# Reshaping an antibody Fv against an IS110 family transposase

The surface covered by the antibody combined a helix rich in charged and polar side chains, a neighbouring loop with exposed hydrophobic ones, and the edge of another helix. It belonged to an IS110 family transposase from Lachnospiraceae, and the sequence used may represent just one domain.

Target sequence: MIIVGIDVAKDKHDCFITNTDGEVLFKSFSFTNKLDGFDELYQKIESVMEDSSKVKVGLEATGHYSYNLLGYLLDKGLPTYVINPLHTNLYRKSL

Starting Fv: VH: QVQLVQSGAEVKKPGASVKVSCKASGYTFDDYLLHWVRQAPGQGLEWMGETILLSGYTTYNEKFKGKATMTRDTSTSTAYMELSSLRSEDTAVYYCTIADEDTFLLDYWGQGTLVTVSS VL: DIVMTQTPLSLSVTPGQPASISCRSSQSLVLSSGTSVLEWYLQKPGQSPKLLIYKASNRFSGVPDRFSGSGSGTDFTLKISRVEAEDVGVYYCFQRLRKPRTFGQGTKLEIK

Predicted complex (target, then binder):
Amino acid sequence: MIIVGIDVAKDKHDCFITNTDGEVLFKSFSFTNKLDGFDELYQKIESVMEDSSKVKVGLEATGHYSYNLLGYLLDKGLPTYVINPLHTNLYRKSL
Amino acid sequence: QVQLVQSGAEVKKPGASVKVSCKASGYTFDDYLLHWVRQAPGQGLEWMGETILLSGYTTYNEKFKGKATMTRDTSTSTAYMELSSLRSEDTAVYYCTIADEDTFLLDYWGQGTLVTVSS
Amino acid sequence: DIVMTQTPLSLSVTPGQPASISCRSSQSLVLSSGTSVLEWYLQKPGQSPKLLIYKASNRFSGVPDRFSGSGSGTDFTLKISRVEAEDVGVYYCFQRLRKPRTFGQGTKLEIK
Repeated sequence: MIIVGIDVAKDKHDCFITNTDGEVLFKSFSFTNKLDGFDELYQKIESVMEDSSKVKVGLEATGHYSYNLLGYLLDKGLPTYVINPLHTNLYRKSL
Repeated sequence: QVQLVQSGAEVKKPGASVKVSCKASGYTFDDYLLHWVRQAPGQGLEWMGETILLSGYTTYNEKFKGKATMTRDTSTSTAYMELSSLRSEDTAVYYCTIADEDTFLLDYWGQGTLVTVSS
Repeated sequence: DIVMTQTPLSLSVTPGQPASISCRSSQSLVLSSGTSVLEWYLQKPGQSPKLLIYKASNRFSGVPDRFSGSGSGTDFTLKISRVEAEDVGVYYCFQRLRKPRTFGQGTKLEIK
């Protein structure tokens, strides 16, 4: 199982890719909020995935900047979850 | 500036093993994917597999699963490929080549290591 | 597996004349951006392969402008506008859209 975490922003997104044990597979990287950037992300995911059902993508976003990325990931058949940053921060503090 | 220097040629008998090394310099080792490519005498290029050097995560071409084992040692900036149970058809030049993790282009190649398997 | 088929497998060219090498993939190599994940490599005699063209049509740094790539999807072409002696070697197309990554059979270019 491959875990992809994405912090969504206006022009660029920050990303990390790990396995379920938390082992980092790629250093954190950025990609542009355009099809060229999305294709760069996909090539990194493809390099580590067995198939799309073995990937989970989490988008940490508050607003419309994630819409194009979400559509792209769903078109690639990648299971994708949208996470509210405020909700995530409260959860981390409770730990 | 980026350089890949491979270990020297090897002559082996059928059934033996060989371990080819690929030492990298002039770059941050963890920023790359390393591929192994083979070329049998008079033949074309064949992709064997790739390793993400940061994690050691390795994907094999199915054809070489069980034949090749790809590893790396980050402390020495060196990648390795071990071939087991050698047969005459394993005679080839074995290249290492690296790709920047952002472009994935195979823009740096080692000089190749000839492995000859003969009785 | 994506099969890469090159034609011709061998070329003999008079210096100063053009050369053209075809590569066909068994599946489309196009990403959502419209970019084809198709590269050309040259292996000169006794040397390691070197990158010439990426994304089907972009010349890699230091590659002479007499080399050009074209095509998209499944049909790709490498052209040399005027062949020089240093262009001798074997040309490979390569896809890395999907694993396993695959090369074409190679096209040997010779000077006649």

Nothing here was measured: the structures were predicted, and every verdict on binding was drawn from them. Numbering runs sequentially along each chain, without an antibody numbering scheme. Antibody residues are labelled VH or VL, and unlabelled residues belong to the target. Each mutant was compared with the parent, meaning the best design up to that point.

## 1. VH D31F, VH S55M and VL S33D

Together, these replacements were predicted to be severely damaging. The mutant could not be placed reliably on the target, so only the parent's contacts offered clues. There, VH Asp31 formed a salt bridge with Lys27, VH Ser55 lay against Leu25, and VL Ser33 hydrogen-bonded to Asp39. Phenylalanine could not keep the salt bridge, methionine needed more room, and the new aspartate may have been repelled by Asp36 and Asp39.

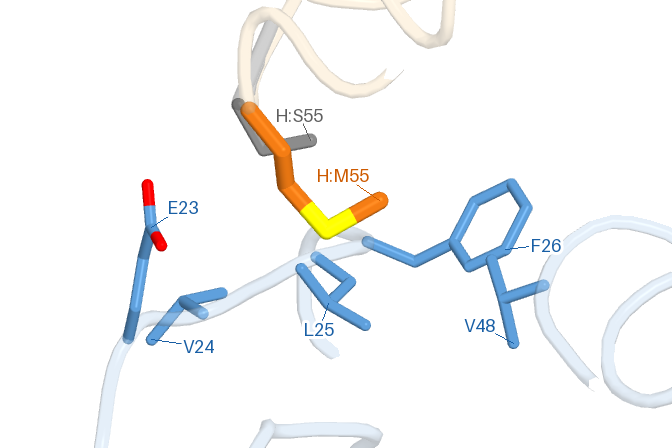
VH S55M near Glu23, Leu25 and Phe26, with the mutant laid onto the parent's pose (old side chain gray, new one orange, target residues blue). Here and below, any dashes link polar atoms that lie close in one sampled model; the text goes by what most predictions agree on, which may be fewer bonds.

## 2. VH I52V, VL L97D and VL R98K

The predicted effect of this set was negative. VH Ile52 had reached both Phe26 and Val48, whereas valine, one carbon shorter, reached only Phe26. VL positions 97 and 98 grazed Glu46 before and after, but the neighbouring VL Lys99 lost the hydrogen bond from its backbone to that residue. VH Ser55 picked up a contact with Glu23. Thinner hydrophobic packing or a disturbed CDR-L3 could have explained the decline.

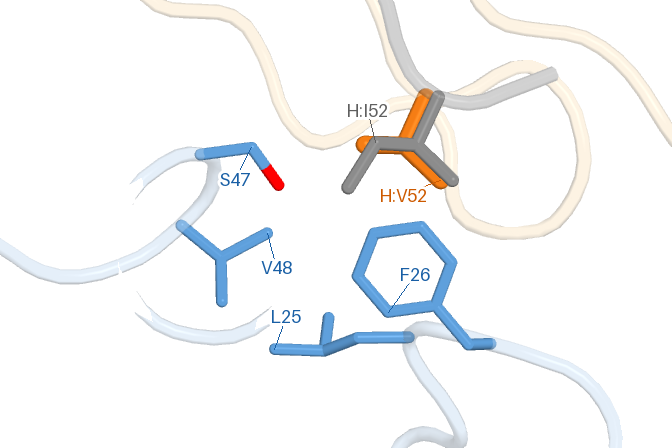
VH I52V among Leu25, Phe26, Ser47 and Val48.

## 3. VH L33Y, VH L54E and VH E101Q

This combination was predicted to be advantageous, and the mutant became the parent. VH Leu33 had scarcely reached Phe26 and Ser47. Tyrosine rested against both and hydrogen-bonded to Ser47, a good use of a ring with a polar tip.

VH Glu54 gave up the leucine's contact with Phe26 but formed a salt bridge with Lys27, which no longer paired with VH Asp31. VH Gln101 kept the glutamate's contact with Phe26 and its backbone hydrogen bond to Lys44. The tyrosine added the most visible interactions, although its share of the gain was not isolated.

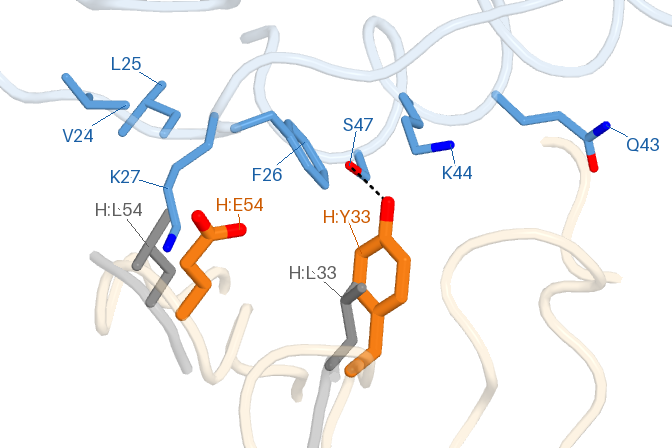
VH L54E and VH L33Y with Phe26, Lys27, Ser47 and nearby target residues.

## 4. VH I52M and VH D102K

The pair was predicted to be damaging. VH Met52 touched Val48 as well as Phe26, while the isoleucine in this parent touched only Phe26, so lost packing there was an unlikely explanation. VH Asp102 had occupied a mixed environment, forming a salt bridge with Lys44 while sitting near the like-charged Glu40. Lysine lost the bridge and only brushed Glu40. Reversing the charge may simply have exchanged one unfavorable neighbour for another.

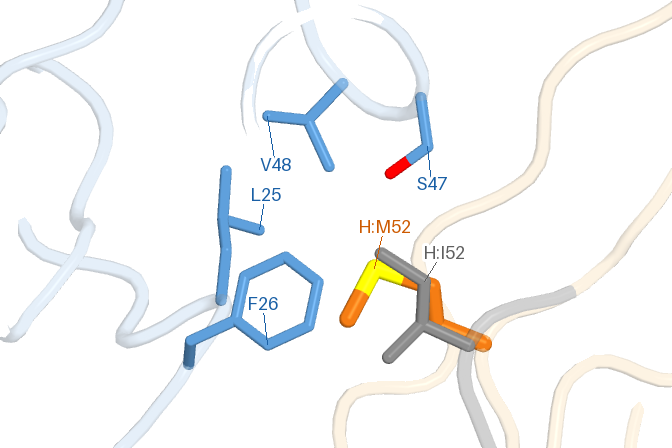
VH I52M beside Leu25, Phe26, Ser47 and Val48.

## 5. VL S33R and VL R101Y

A strongly negative effect was predicted for these two replacements. VL Arg33 lost the serine's hydrogen bonds to Asp39 and hardly met Leu35. At VL position 101, the salt bridge from arginine to Glu46 became a neutral hydrogen bond from tyrosine, and VL Lys99 lost its bond to the Glu46 backbone.

CDR-L1 also rearranged its contacts. VL Leu31 gained Tyr42 and a backbone hydrogen bond to Lys76, while VL Ser32 left Tyr72 and bonded to Asp39 through its side chain instead of its backbone. A weaker hold on Glu46 was a plausible cause of the decline, but the replacements were not tested separately.

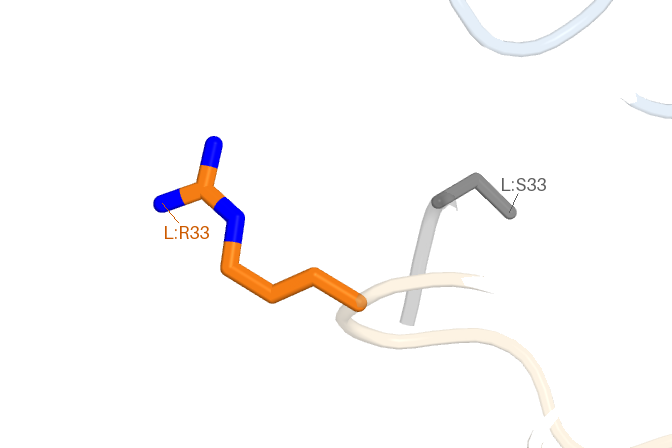
VL S33R, with the parent laid onto the mutant's pose and no target residue close enough to be drawn.

## 6. VH F104L and VL R98W

This mutant carried changes predicted to be highly damaging. The ring of VH Phe104 had spread across Glu40, Gln43 and Lys44, whose side chains offer nonpolar stems beneath their polar ends. Leucine retained only Gln43. VL position 98 stayed marginal to Tyr42 and Glu46, but VL Lys99 lost its packing and hydrogen bond with Ser47. New contacts between VL Ser33 and Asp36 apparently did not make up for these losses along the helix.

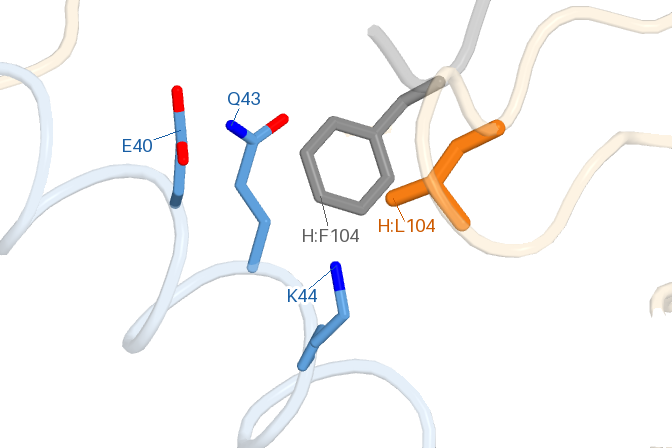
VH F104L against Glu40, Gln43 and Lys44.

## 7. VH D102Y and VL L31K

For this pair, the predicted effect was sharply negative, and no dependable pose emerged. Tyrosine removed the charge that had paired VH Asp102 with Lys44 and introduced a bulky ring. VL Leu31 had nestled against Asp39 and Gln43. Although lysine might seem a natural partner for Asp39, the site may have suited a compact hydrophobic side chain better.

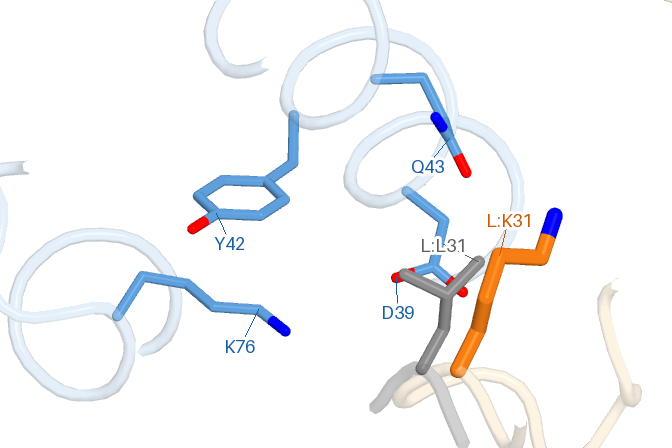
VL L31K near Asp39, Tyr42, Gln43 and Lys76.

## 8. VH Y33L, VH Q101E and VL L97Y

Restoring two starting VH residues while adding a VL tyrosine was predicted to be damaging. VH Leu33 lost the contact and hydrogen bond with Ser47 and only skimmed Phe26. VH Glu101 made the same contacts as glutamine, and VL position 97 remained peripheral to Glu46. Elsewhere, VH Ser55 reached Glu23 and VL Ser33 reached Asp36. The result supported a role for VH Tyr33, though the accompanying changes prevented a clean attribution.

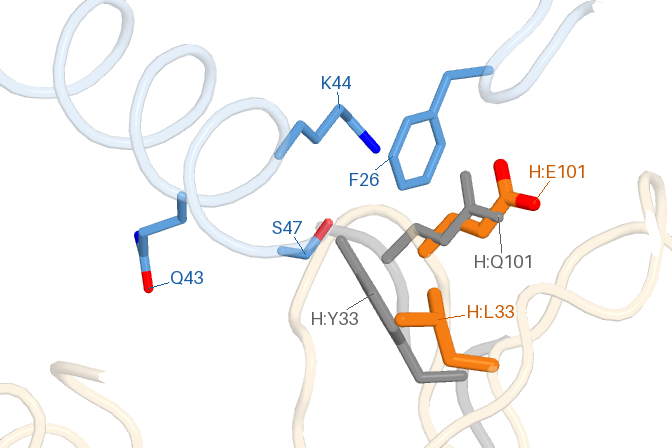
VH Q101E and VH Y33L around Phe26, Gln43, Lys44 and Ser47.

## 9. VH Y57N and VL R96E

The prediction for these replacements was strongly negative, with no trustworthy arrangement of the complex. VH Tyr57 had lain across Leu25 and Val48 and hydrogen-bonded to the Val48 backbone. Asparagine can form hydrogen bonds but lacks that reach and hydrophobic surface. VL Arg96 had bonded to Gln43, and glutamate reversed its charge beside a helix that already carried several acids. Either change could have contributed.

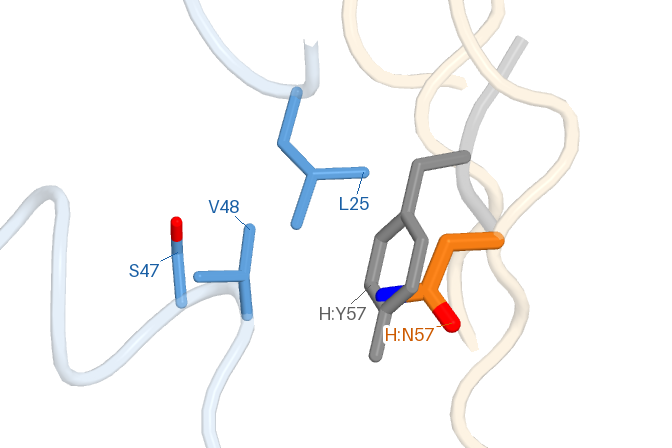
VH Y57N next to Leu25, Ser47 and Val48.

## 10. VH S55A and VH D102T

The predicted effect was positive, and both replacements were carried forward. VH Ala55 kept the contact with Leu25 while shedding a hydroxyl, which suited a hydrophobic neighbour. VH Thr102 gave up the salt bridge to Lys44 but settled against Glu40 without the aspartate's charge repulsion.

VL Leu31 lost contact with Gln43, and VL Ser32 lost its backbone bond to Asp39, yet the mutant still came out ahead. The salt bridge was therefore dispensable here. A small neutral residue may have fitted between the opposing charges better than aspartate, lysine or tyrosine.

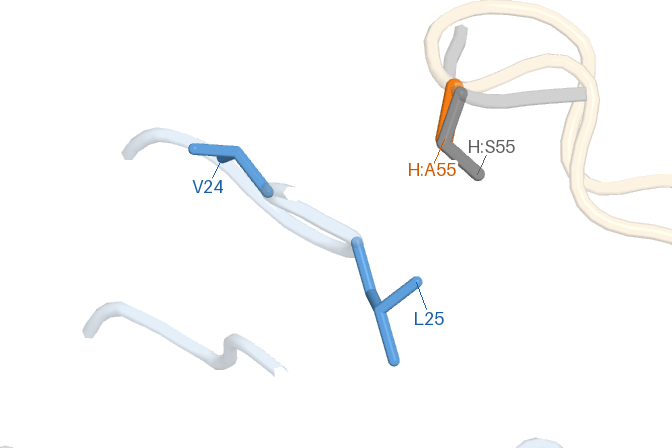
VH S55A beside Val24 and Leu25.

## 11. VL S33Y, VL V37N and VL R96N

These light-chain replacements were predicted to be advantageous, and all three passed into the new parent. The direct contacts did not explain why. VL Tyr33 lost the serine's hydrogen bonds to Asp39 and made only glancing contact with Leu35. VL Asn96 lost the arginine's bond to Gln43, and VL Asn37 remained as marginal to Gln43 as valine had been.

The gains appeared next door: VL Leu31 recovered Gln43 and formed a backbone hydrogen bond to Lys76, while VL Ser32 met Leu35. CDR-L1 may have seated better as a whole. However, the Lys76 bond had also appeared in mutant 5, so it did not guarantee improvement.

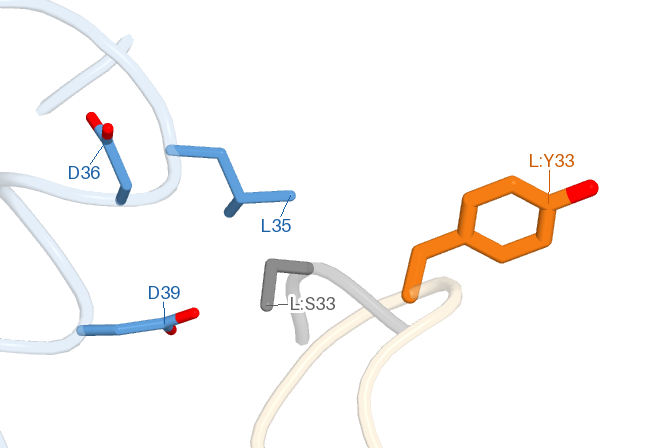
VL S33Y near Leu35, Asp36 and Asp39.

## 12. VH Y33F, VL S32P and VL N37L

This trio was predicted to be very damaging. VH Phe33 preserved the packing against Phe26 and Ser47 but had no hydroxyl to bond with Ser47. VL Pro32 traded the serine's contact with Leu35 and hydrogen bond to Asp39 for contacts with Tyr72 and Lys76.

VL Leu37 and VL Tyr33 pressed more closely on Gln43 and Leu35, respectively, but VL Leu31 lost both Gln43 and its bond to Lys76. Proline may have constrained the loop unfavorably, and the added packing seemed poor compensation for the missing hydrogen bonds.

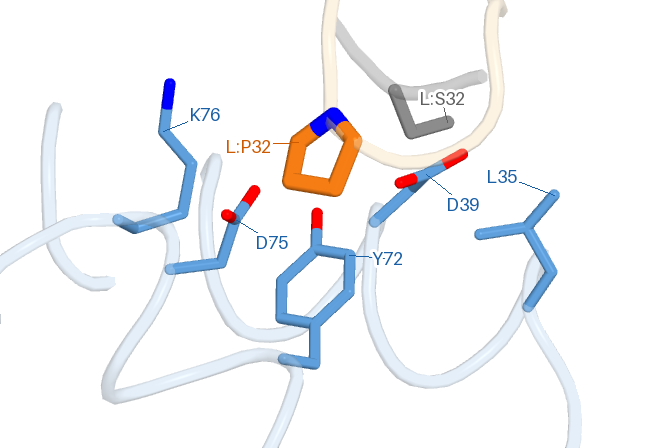
VL S32P with Leu35, Asp39, Tyr72, Asp75 and Lys76.

## 13. VH I52V, VH Y57E and VH T102I

A large negative effect was predicted, and the binding pose was left unresolved. Glutamate put a charge where VH Tyr57 had covered Leu25 and Val48, a poor chemical match. Valine shortened the VH side chain facing Phe26, and isoleucine replaced the small polar VH Thr102 beside Glu40 with a larger hydrophobic group. Their individual costs could not be separated.

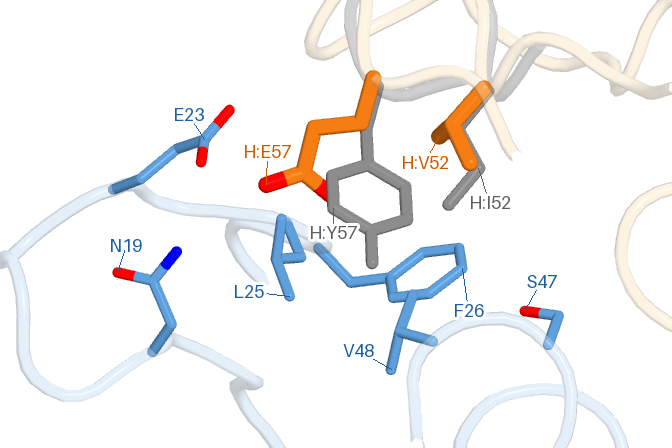
VH Y57E and VH I52V near Leu25, Phe26, Ser47 and Val48, with the mutant laid onto the parent's pose.

## 14. VH Y57E, VL R98Y and VL K99R

These changes were predicted to be severely damaging and yielded no credible pose. VH Tyr57 was again removed, while VL Arg98 had been only at the fringe of Glu46. VL Lys99 had hydrogen-bonded to the backbones of Glu46, Ser47 and Met49, at the end of the helix. Arginine kept the charge, but its broad, flat tip may not have fitted there. Because VH Y57E was also present, that remained conjecture.

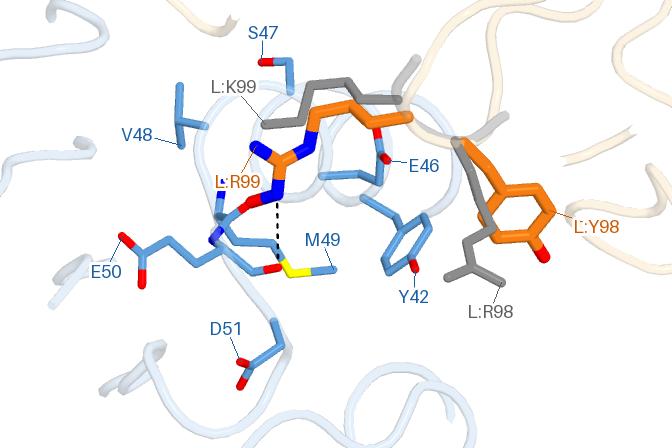
VL K99R and VL R98Y near Tyr42, Glu46, Ser47 and Met49.

## 15. VH F104S, VL L97F and VL K99L

The predicted effect of this combination was strongly negative, and the Fv could not be positioned with any certainty. Serine removed the ring that VH Phe104 had laid over Glu40, Gln43 and Lys44. VL Leu99 had no amino group to bond with backbone carbonyls at the helix end. VL Leu97 had made little contact with Glu46, so the other two replacements were the likelier causes.

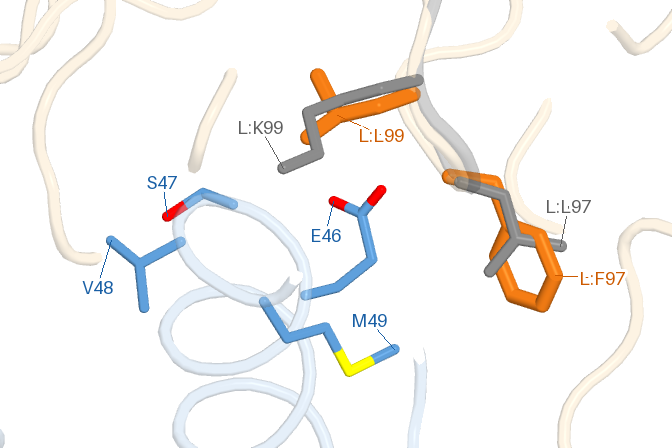
VL K99L and VL L97F near Glu46, Ser47, Val48 and Met49, with the mutant laid onto the parent's pose.

## The resulting design

Mutant 11 was the best overall, with a confidently modelled interface and predicted binding far better than that of the starting Fv. It carried L33Y, L54E, S55A, E101Q and D102T in VH, and S33Y, V37N and R96N in VL.

Final Fv: VH: QVQLVQSGAEVKKPGASVKVSCKASGYTFDDYYLHWVRQAPGQGLEWMGETILEAGYTTYNEKFKGKATMTRDTSTSTAYMELSSLRSEDTAVYYCTIADQTTFLLDYWGQGTLVTVSS VL: DIVMTQTPLSLSVTPGQPASISCRSSQSLVLSYGTSNLEWYLQKPGQSPKLLIYKASNRFSGVPDRFSGSGSGTDFTLKISRVEAEDVGVYYCFQNLRKPRTFGQGTKLEIK

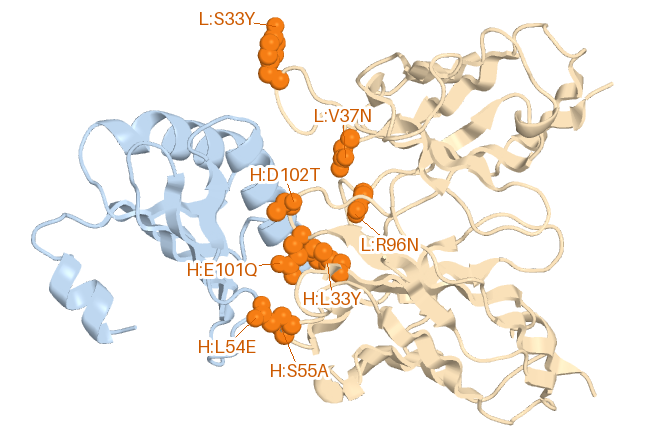
The whole final complex, with the target pale blue, the Fv pale orange and the side chains that differ from the start shown as orange spheres.

## What this target wants from a binder

Every mutant combined replacements, so these preferences are inferences. Around Leu25, Phe26, Ser47 and Val48, the predictions favored tyrosines at VH 33 and 57, which supplied both packing and hydrogen bonds. Isoleucine at VH 52 and a small alanine at VH 55 completed this patch, with glutamate at VH 54 pairing with Lys27.

Along the helix, they favored a broad aromatic ring at VH 104, a small neutral residue at VH 102, and the backbone bond from VH 101 to Lys44. Lysine at VL 99 engaged the backbone at the helix end, and arginine at VL 101 paired with Glu46. In CDR-L1, the favored arrangement had leucine at VL 31 against Asp39, Tyr42 and Gln43, and serine at VL 32 bonding to Asp39.

The predictions argued against shrinking the aromatic residues, replacing VL Lys99 or VL Arg101, and introducing charges at VL 31 and 33 or proline at VL 32. Replacements at the peripheral VL positions 97 and 98 never featured in an improved mutant. Nor was every polar contact worth keeping: the best design did without the original bonds from VH Asp102, VL Ser33 and VL Arg96.